# Substitutions in a minibinder against a DUF3231 family protein

The target was a DUF3231 family protein from Bacillaceae.

Target sequence: MKRYNHNVELTSAEMANLWTQYINDSMSVCFLTHSVKVAKDKDMKEVLEFALRIAEDHIEKITHFFEQENIPIPKGFTVEEDVNLEAPALFTDTFMMVYMHVMTLLGLTGYAGAVATSTRADQIFYLCNVIRKRWSYIDELLM

Starting binder sequence: MSIIEIFREAARHYIETARSYGMTPEDYNFRLFLGGLEQLAEAYAFLYMDPEEAEELYREVEEILAEVERELS

Predicted structure:
């Protein structure tokens, strides 16, 4: 894939979008790491693991953007500080199914708004790719 | 089952599990429980509710969370 050349600074909206995505994804990593560990249903575990990989990939890409721009990486949430991994499941299976569905749909609206407020080509390309991946993930959740 | 009923079921599950294992809210990821429940309420309200319905949902969530804290104090 061809890397987009960027010769302008991130706008305030673009920075806010990356910051929001990072914070949300760091929380998702904490929540999903515990949820994967405690999930008993194999199909549910596979869905949770897929969501976890997506969140981890997003953090990695957002971190890369922050490093390129010499912006300090936000602390966010960490598994080490914010999670007791040995605790039992937090939520019922019913709650988890609704949570996964609703949060995926909300995420799509957020990324669409971020695209609409972005001017830099690499940001637009990144955000469009995130939307595409989430769209294919929705098909797996609609069971 | 309504979204409010799902939240109440989750809270009952949380309280019962904490008691069964002898755990405090700190031991049983209460900050993640609170965060997850509030996060879902806000997302659900944004997607599906008008402002009046959303306000009612938020009040119910606050009551549920206060109950969890009281039951485990």

All structures and outcomes here were computed rather than measured, so real binding may differ.

Design 1. Two substitutions were made in the starting binder, the first incumbent: tyrosine 14 to leucine and phenylalanine 33 to isoleucine. Tyr14 had rested on target Leu90, and Phe33 on target Phe91. The design scored below the incumbent. Leu14 kept its partner and Ile33 reached both Leu90 and Phe91. Smaller aliphatic groups may have covered this hydrophobic patch less well than rings, though either change could have been responsible.

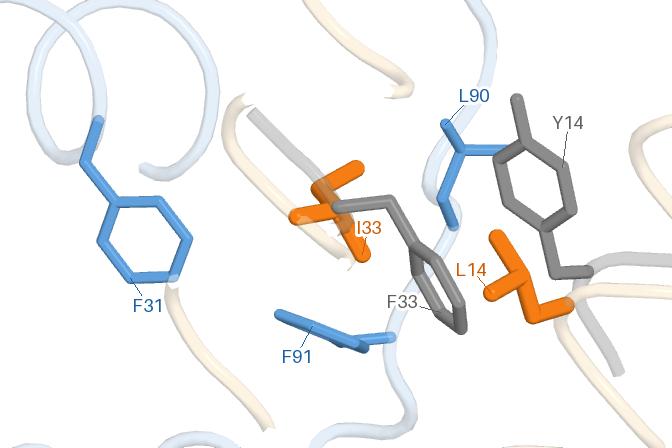
Tyrosine 14 to leucine and phenylalanine 33 to isoleucine near target Phe31, Leu90 and Phe91, with old side chains gray, new ones orange and target residues blue. Only one of the repeated predictions is pictured each time, with dashes for its possible hydrogen bonds; the discussion ignores those that don't recur across predictions.

Design 2. Histidine 13 to tyrosine was paired with tyrosine 44 to phenylalanine. His13 had lain against target Thr92, while Tyr44 only grazed target Val102. The pair scored level with the incumbent and was not kept. Tyr13 added contacts with target Leu90 and Phe91, and Phe44 remained peripheral. Touching more residues did not in itself bring a gain.

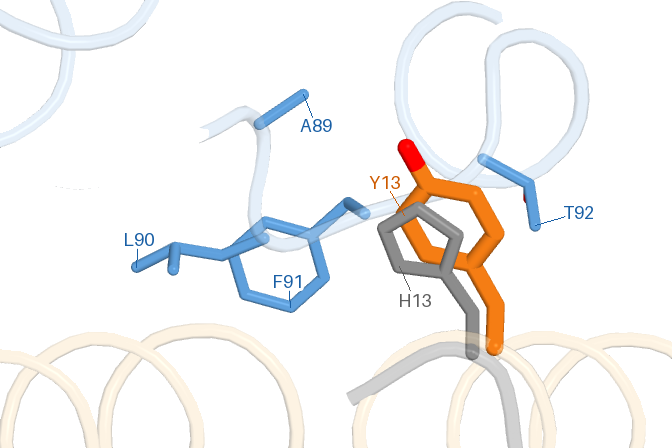
Histidine 13 to tyrosine beside target Ala89, Leu90, Phe91 and Thr92.

Design 3. The substitutions were leucine 37 to alanine and tyrosine 44 to leucine. Leu37 had packed against target Phe95, and Tyr44 had skimmed target Val102. The design scored about even with the incumbent, which stayed. Ala37 hardly reached the target, whereas Leu44 settled onto Val102. Either both positions were tolerant, or a loss at one offset a gain at the other.

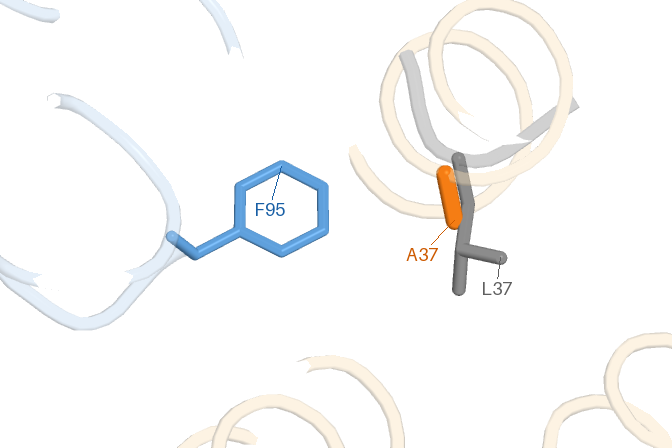
Leucine 37 to alanine near target Phe95.

Design 4. A single substitution, methionine 23 to phenylalanine, altered a binder loop residue that touched target Pro88. It scored above the incumbent and replaced it. Phe23 contacted both Pro88 and Leu90, and its flat, rigid ring probably suited this nonpolar stretch of target loop better than a flexible methionine. Elsewhere, binder Gln39 gained hydrogen bonds to target Ser28 and the Asn24 backbone, while binder Asn29 lost its hold on target Asn84, so the benefit may not have been purely local.

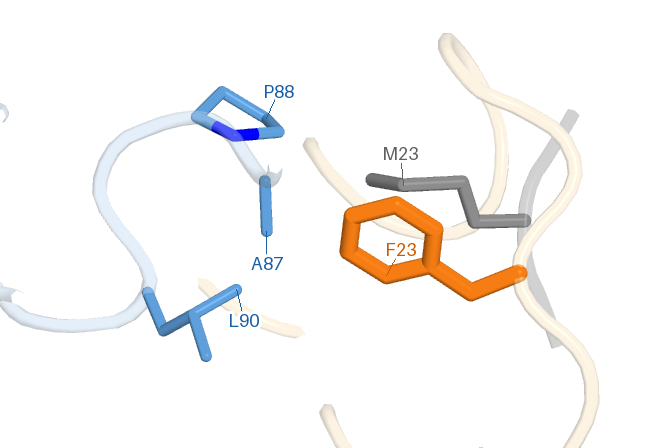
Methionine 23 to phenylalanine beside target Ala87, Pro88 and Leu90.

Design 5. Isoleucine 6 to valine came with phenylalanine 33 to valine. Ile6 had sat against target Thr94 and Phe95, and Phe33 against target Phe91. Together they scored below the incumbent. Both valines kept those partners, with Val6 adding target Val98 and Val33 adding target Leu90. Loss of the ring at position 33, shared with design 1, was a plausible cause but was not isolated.

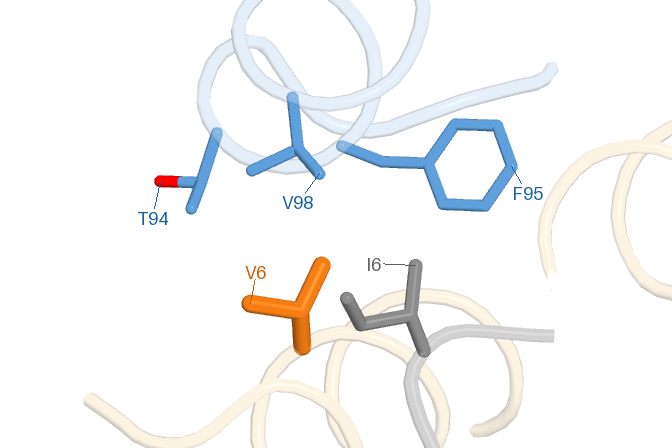
Isoleucine 6 to valine near target Thr94, Phe95 and Val98.

Design 6. The only change was glutamine 39 to tyrosine. Gln39 had hydrogen-bonded to target Asn24, Ser28 and Tyr99, and packed against Met27, Tyr99 and Met103. The result scored below the incumbent. Tyr39 lay on target Met103 and Leu106 and made none of those hydrogen bonds. A slender amide can donate and accept bonds at once, and the bulky ring apparently could not serve the same cluster of polar partners.

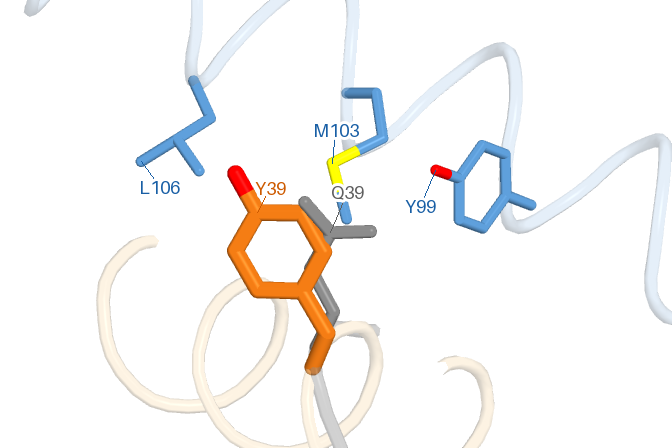
Glutamine 39 to tyrosine near target Tyr99, Met103 and Leu106, with the old binder laid onto the new pose.

Design 7. Histidine 13 to phenylalanine was tried alone. In the incumbent, His13 touched target Ala89, Leu90 and Thr92. The design scored on a par with the incumbent and was set aside. Phe13 kept these contacts and added target Phe91. Together with design 2, this suggested that several rings fitted here and that histidine's polar nitrogens were dispensable.

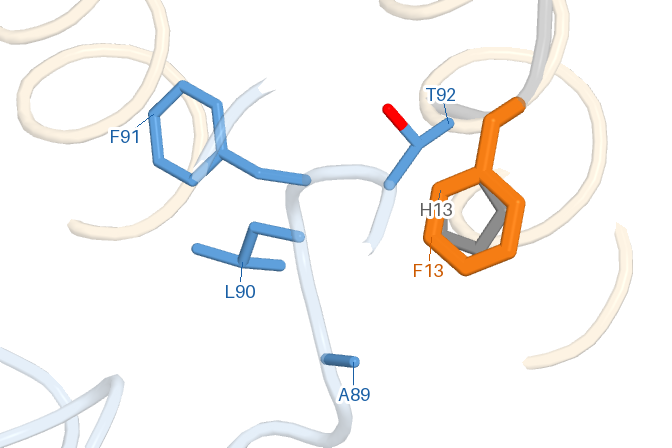
Histidine 13 to phenylalanine beside target Ala89, Leu90, Phe91 and Thr92.

Design 8. Arginine 31 to proline was combined with phenylalanine 33 to leucine, both in the binder's second helix. Arg31 had only brushed target Glu81, and Phe33 had packed on target Phe91. This combination scored below the incumbent. Pro31 made no lasting contact, while Leu33 still met Phe91. Proline lacks a backbone hydrogen-bond donor and may have disturbed the helix, but the missing ring at position 33 offered another explanation.

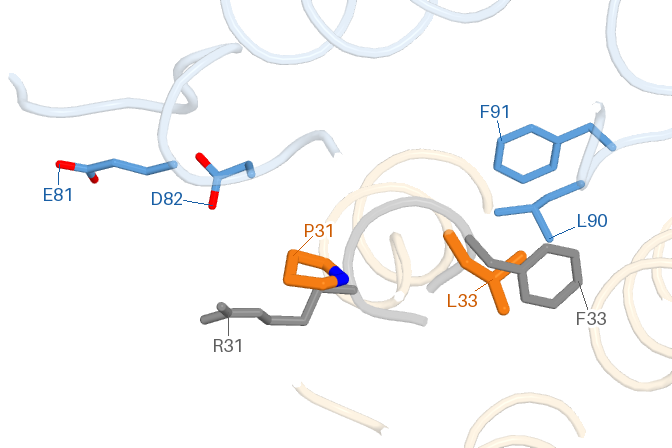
Arginine 31 to proline and phenylalanine 33 to leucine near target Glu81, Asp82, Leu90 and Phe91.

Design 9. The binder received tyrosine 28 to tryptophan and leucine 40 to valine. Tyr28 by then lay along target Glu81, Asp82 and Val83, while Leu40 touched target Phe95, Tyr99 and Val102. The incumbent scored above this design. Trp28 made only glancing contact with Asp82, and Val40 no longer reached Val102. The large indole may have fitted the acidic patch poorly, or the shorter valine may have left a hydrophobic gap.

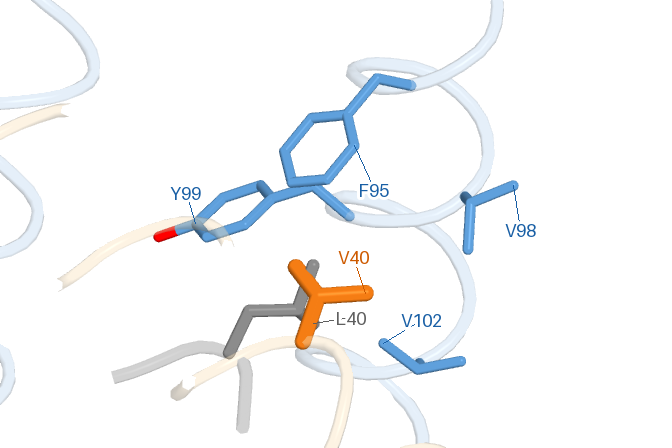
Leucine 40 to valine among target Phe95, Val98, Tyr99 and Val102.

Design 10. Asparagine 29 to phenylalanine accompanied leucine 32 to phenylalanine. Asn29 had touched target Leu90, and Leu32 had nestled against target Cys30, His34 and Leu90. The design scored below the incumbent. Phe29 spread across target Asn84, Ala87 and Leu90, and Phe32 met target Cys30, Phe31 and Phe91. Binder Gln39 lost its hydrogen bond to the target's Asn24 backbone, hinting that the added bulk had nudged the helix out of place.

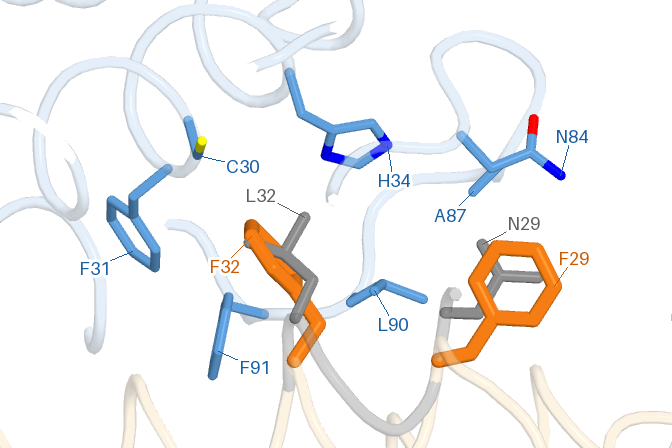
Asparagine 29 to phenylalanine and leucine 32 to phenylalanine near target Cys30, Phe31, His34, Asn84, Ala87, Leu90 and Phe91.

Design 11. The substitutions were alanine 10 to glycine and tyrosine 48 to histidine. Ala10 had packed against target Phe95, whereas Tyr48 lay at the fringe, by target His101 and Leu105. The design scored far below the incumbent. Gly10 lost Phe95 and only skimmed target Leu90 and Thr92, and His48 had no consistent partner. Glycine both removes a packing methyl and tends to destabilize helices, making it the likelier cause, although it was not tested alone.

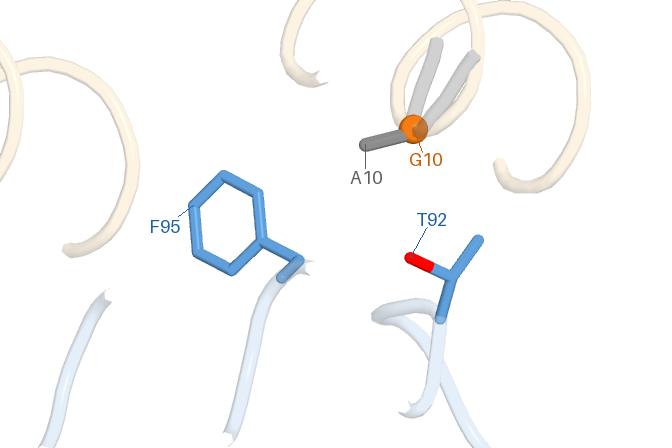
Alanine 10 to glycine near target Thr92 and Phe95.

Design 12. Isoleucine 6 to leucine was joined by leucine 47 to lysine. Ile6 had contacted target Thr94 and Phe95, and Leu47 had contacted target Val102, Leu105 and Leu106. Scoring above the incumbent, this design took its place with both substitutions. Leu6 additionally reached target Val98, while Lys47 exchanged nonpolar packing for a hydrogen bond to target Thr109. Leucine's good fit in helices or the new polar contact could each have helped.

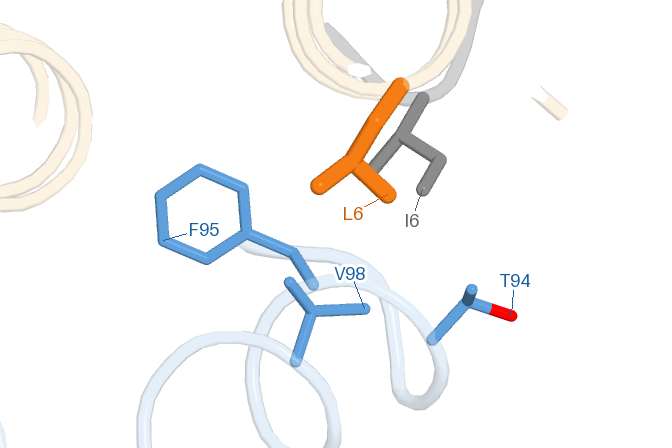
Isoleucine 6 to leucine beside target Thr94, Phe95 and Val98.

Design 13. Tyrosine 21 to glutamate changed a residue that rested on target Pro88. The design scored about the same as the incumbent and was not retained. Glu21 still touched Pro88, though binder Thr17 and Phe23 no longer did. The position was probably exposed enough to accept a charge, with the glutamate's methylene groups providing the contact.

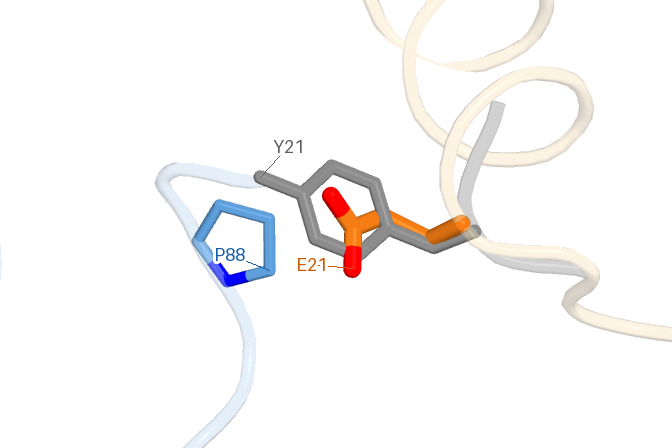
Tyrosine 21 to glutamate beside target Pro88.

Design 14. Histidine 13 to alanine was paired with glutamine 39 to isoleucine. His13 had covered target Ala89, Leu90 and Thr92, and Gln39 had hydrogen-bonded to target Asn24, Ser28 and Tyr99. The pair scored far below the incumbent. Ala13 made no sustained contact, and Ile39 kept only nonpolar packing on target Met27 and Met103. Losing the hydrogen bonds probably hurt, as in design 6, and removing the ring at position 13 may have deepened the drop.

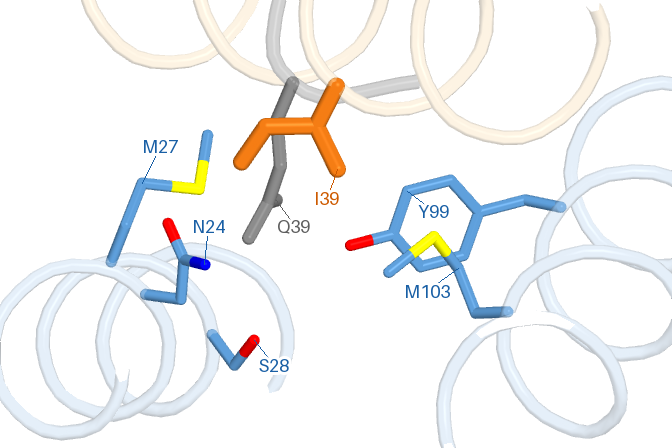
Glutamine 39 to isoleucine among target Asn24, Met27, Ser28, Tyr99 and Met103.

Design 15. The binder received tyrosine 28 to lysine and glycine 36 to alanine. Tyr28 had lain on target Glu81, Asp82 and Asn84, while Gly36 scarcely touched target Met27, Phe31, Phe91 and Phe95. The design scored above the incumbent, and both changes were carried forward. Lys28 hydrogen-bonded to the Glu81 backbone and lay along target Asp82, Val83 and Asn84, placing a positive charge by an acidic patch. Ala36 packed against all three phenylalanines, probably filling a small hollow while steadying the helix. Either substitution, or both, could have supplied the gain.

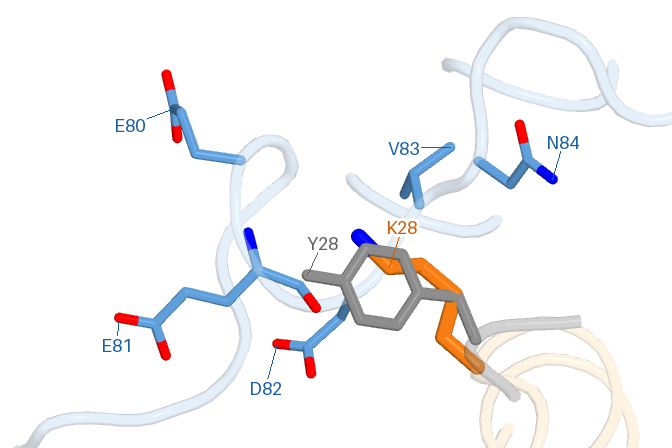
Tyrosine 28 to lysine beside target Glu80, Glu81, Asp82, Val83 and Asn84.

Design 16. Phenylalanine 33 to glutamate came with phenylalanine 46 to tyrosine. Phe33 had packed on target Phe91, and Phe46 on target Thr109. The outcome was a design that scored below the incumbent. Both new residues kept the same partners, but Glu33 put a carboxylate against a hydrophobic ring. The cost of drawing that charge away from water seemed a likelier cause than the added hydroxyl at position 46.

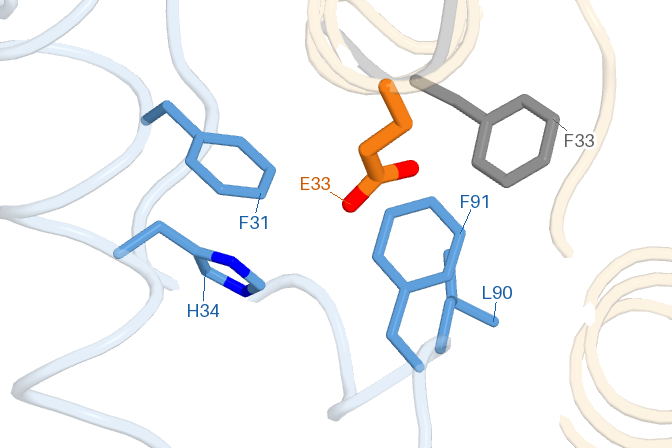
Phenylalanine 33 to glutamate near target Phe31, His34, Leu90 and Phe91.

Design 17. Leucine 6 to valine was combined with histidine 13 to phenylalanine. Leu6 had touched target Thr94, Phe95 and Val98, and His13 had touched target Leu90, Phe91 and Thr92. The design scored level with the incumbent, which remained. Val6 kept the same partners, and Phe13 added target Ala89. Since Phe13 alone had been neutral, valine appeared tolerable at position 6, pointing toward position 33 in design 5 and perhaps Lys47 in design 12.

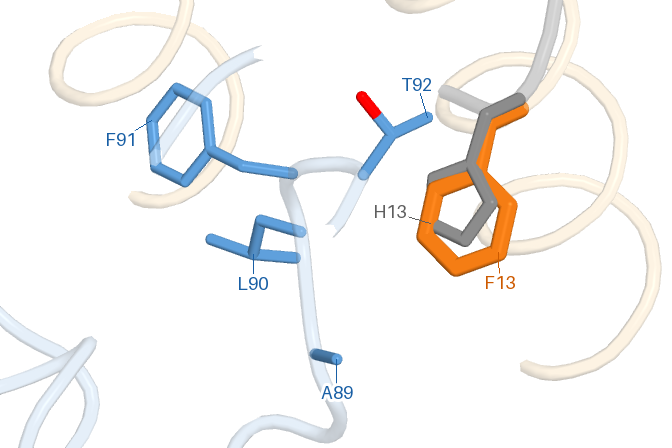
Histidine 13 to phenylalanine near target Ala89, Leu90, Phe91 and Thr92.

The best overall was design 15, which scored far above the starting binder and had a confidently predicted interface. It carried five substitutions: isoleucine 6 to leucine, methionine 23 to phenylalanine, tyrosine 28 to lysine, glycine 36 to alanine and leucine 47 to lysine.

Final binder sequence: MSIIELFREAARHYIETARSYGFTPEDKNFRLFLGALEQLAEAYAFKYMDPEEAEELYREVEEILAEVERELS

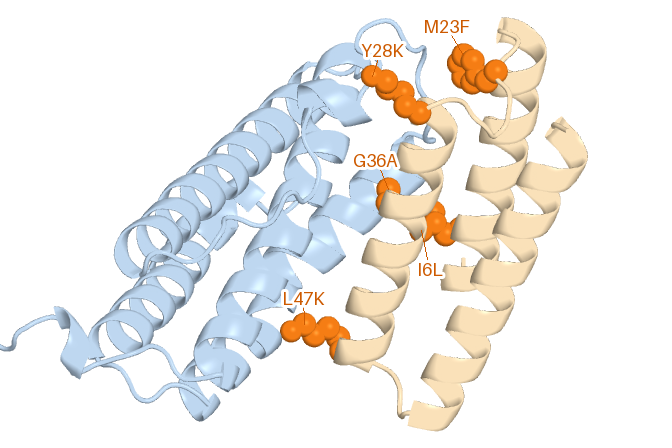
The whole final complex, with the target pale blue, the binder pale orange and side chains that differ from the start as orange spheres.

The predictions favored close hydrophobic packing on target Pro88, Leu90, Phe91 and Phe95. On the binder, that meant phenylalanine at 23, alanine at 10 and 36, leucine at 32 and 40, an aliphatic residue at 6 and a ring at 13. Phenylalanine at 33 also appeared important, since every design that replaced it scored below the incumbent, although each carried another change. Positions 21 and 44 seemed tolerant.

Around this core, the predictions favored specific polar partners: binder Gln39 for target Asn24, Ser28 and Tyr99, binder Lys47 for target Thr109, and binder Lys28 and Arg31 for target Glu81 and Asp82, where Arg31 formed a salt bridge with Asp82 in the final model. They argued against replacing Gln39 with a ring or a nonpolar side chain. More tentatively, because the substitutions came in pairs, they disfavored glycine or proline within the helices, a negative charge against target Phe91, and extra aromatic bulk at binder positions 28, 29 and 32.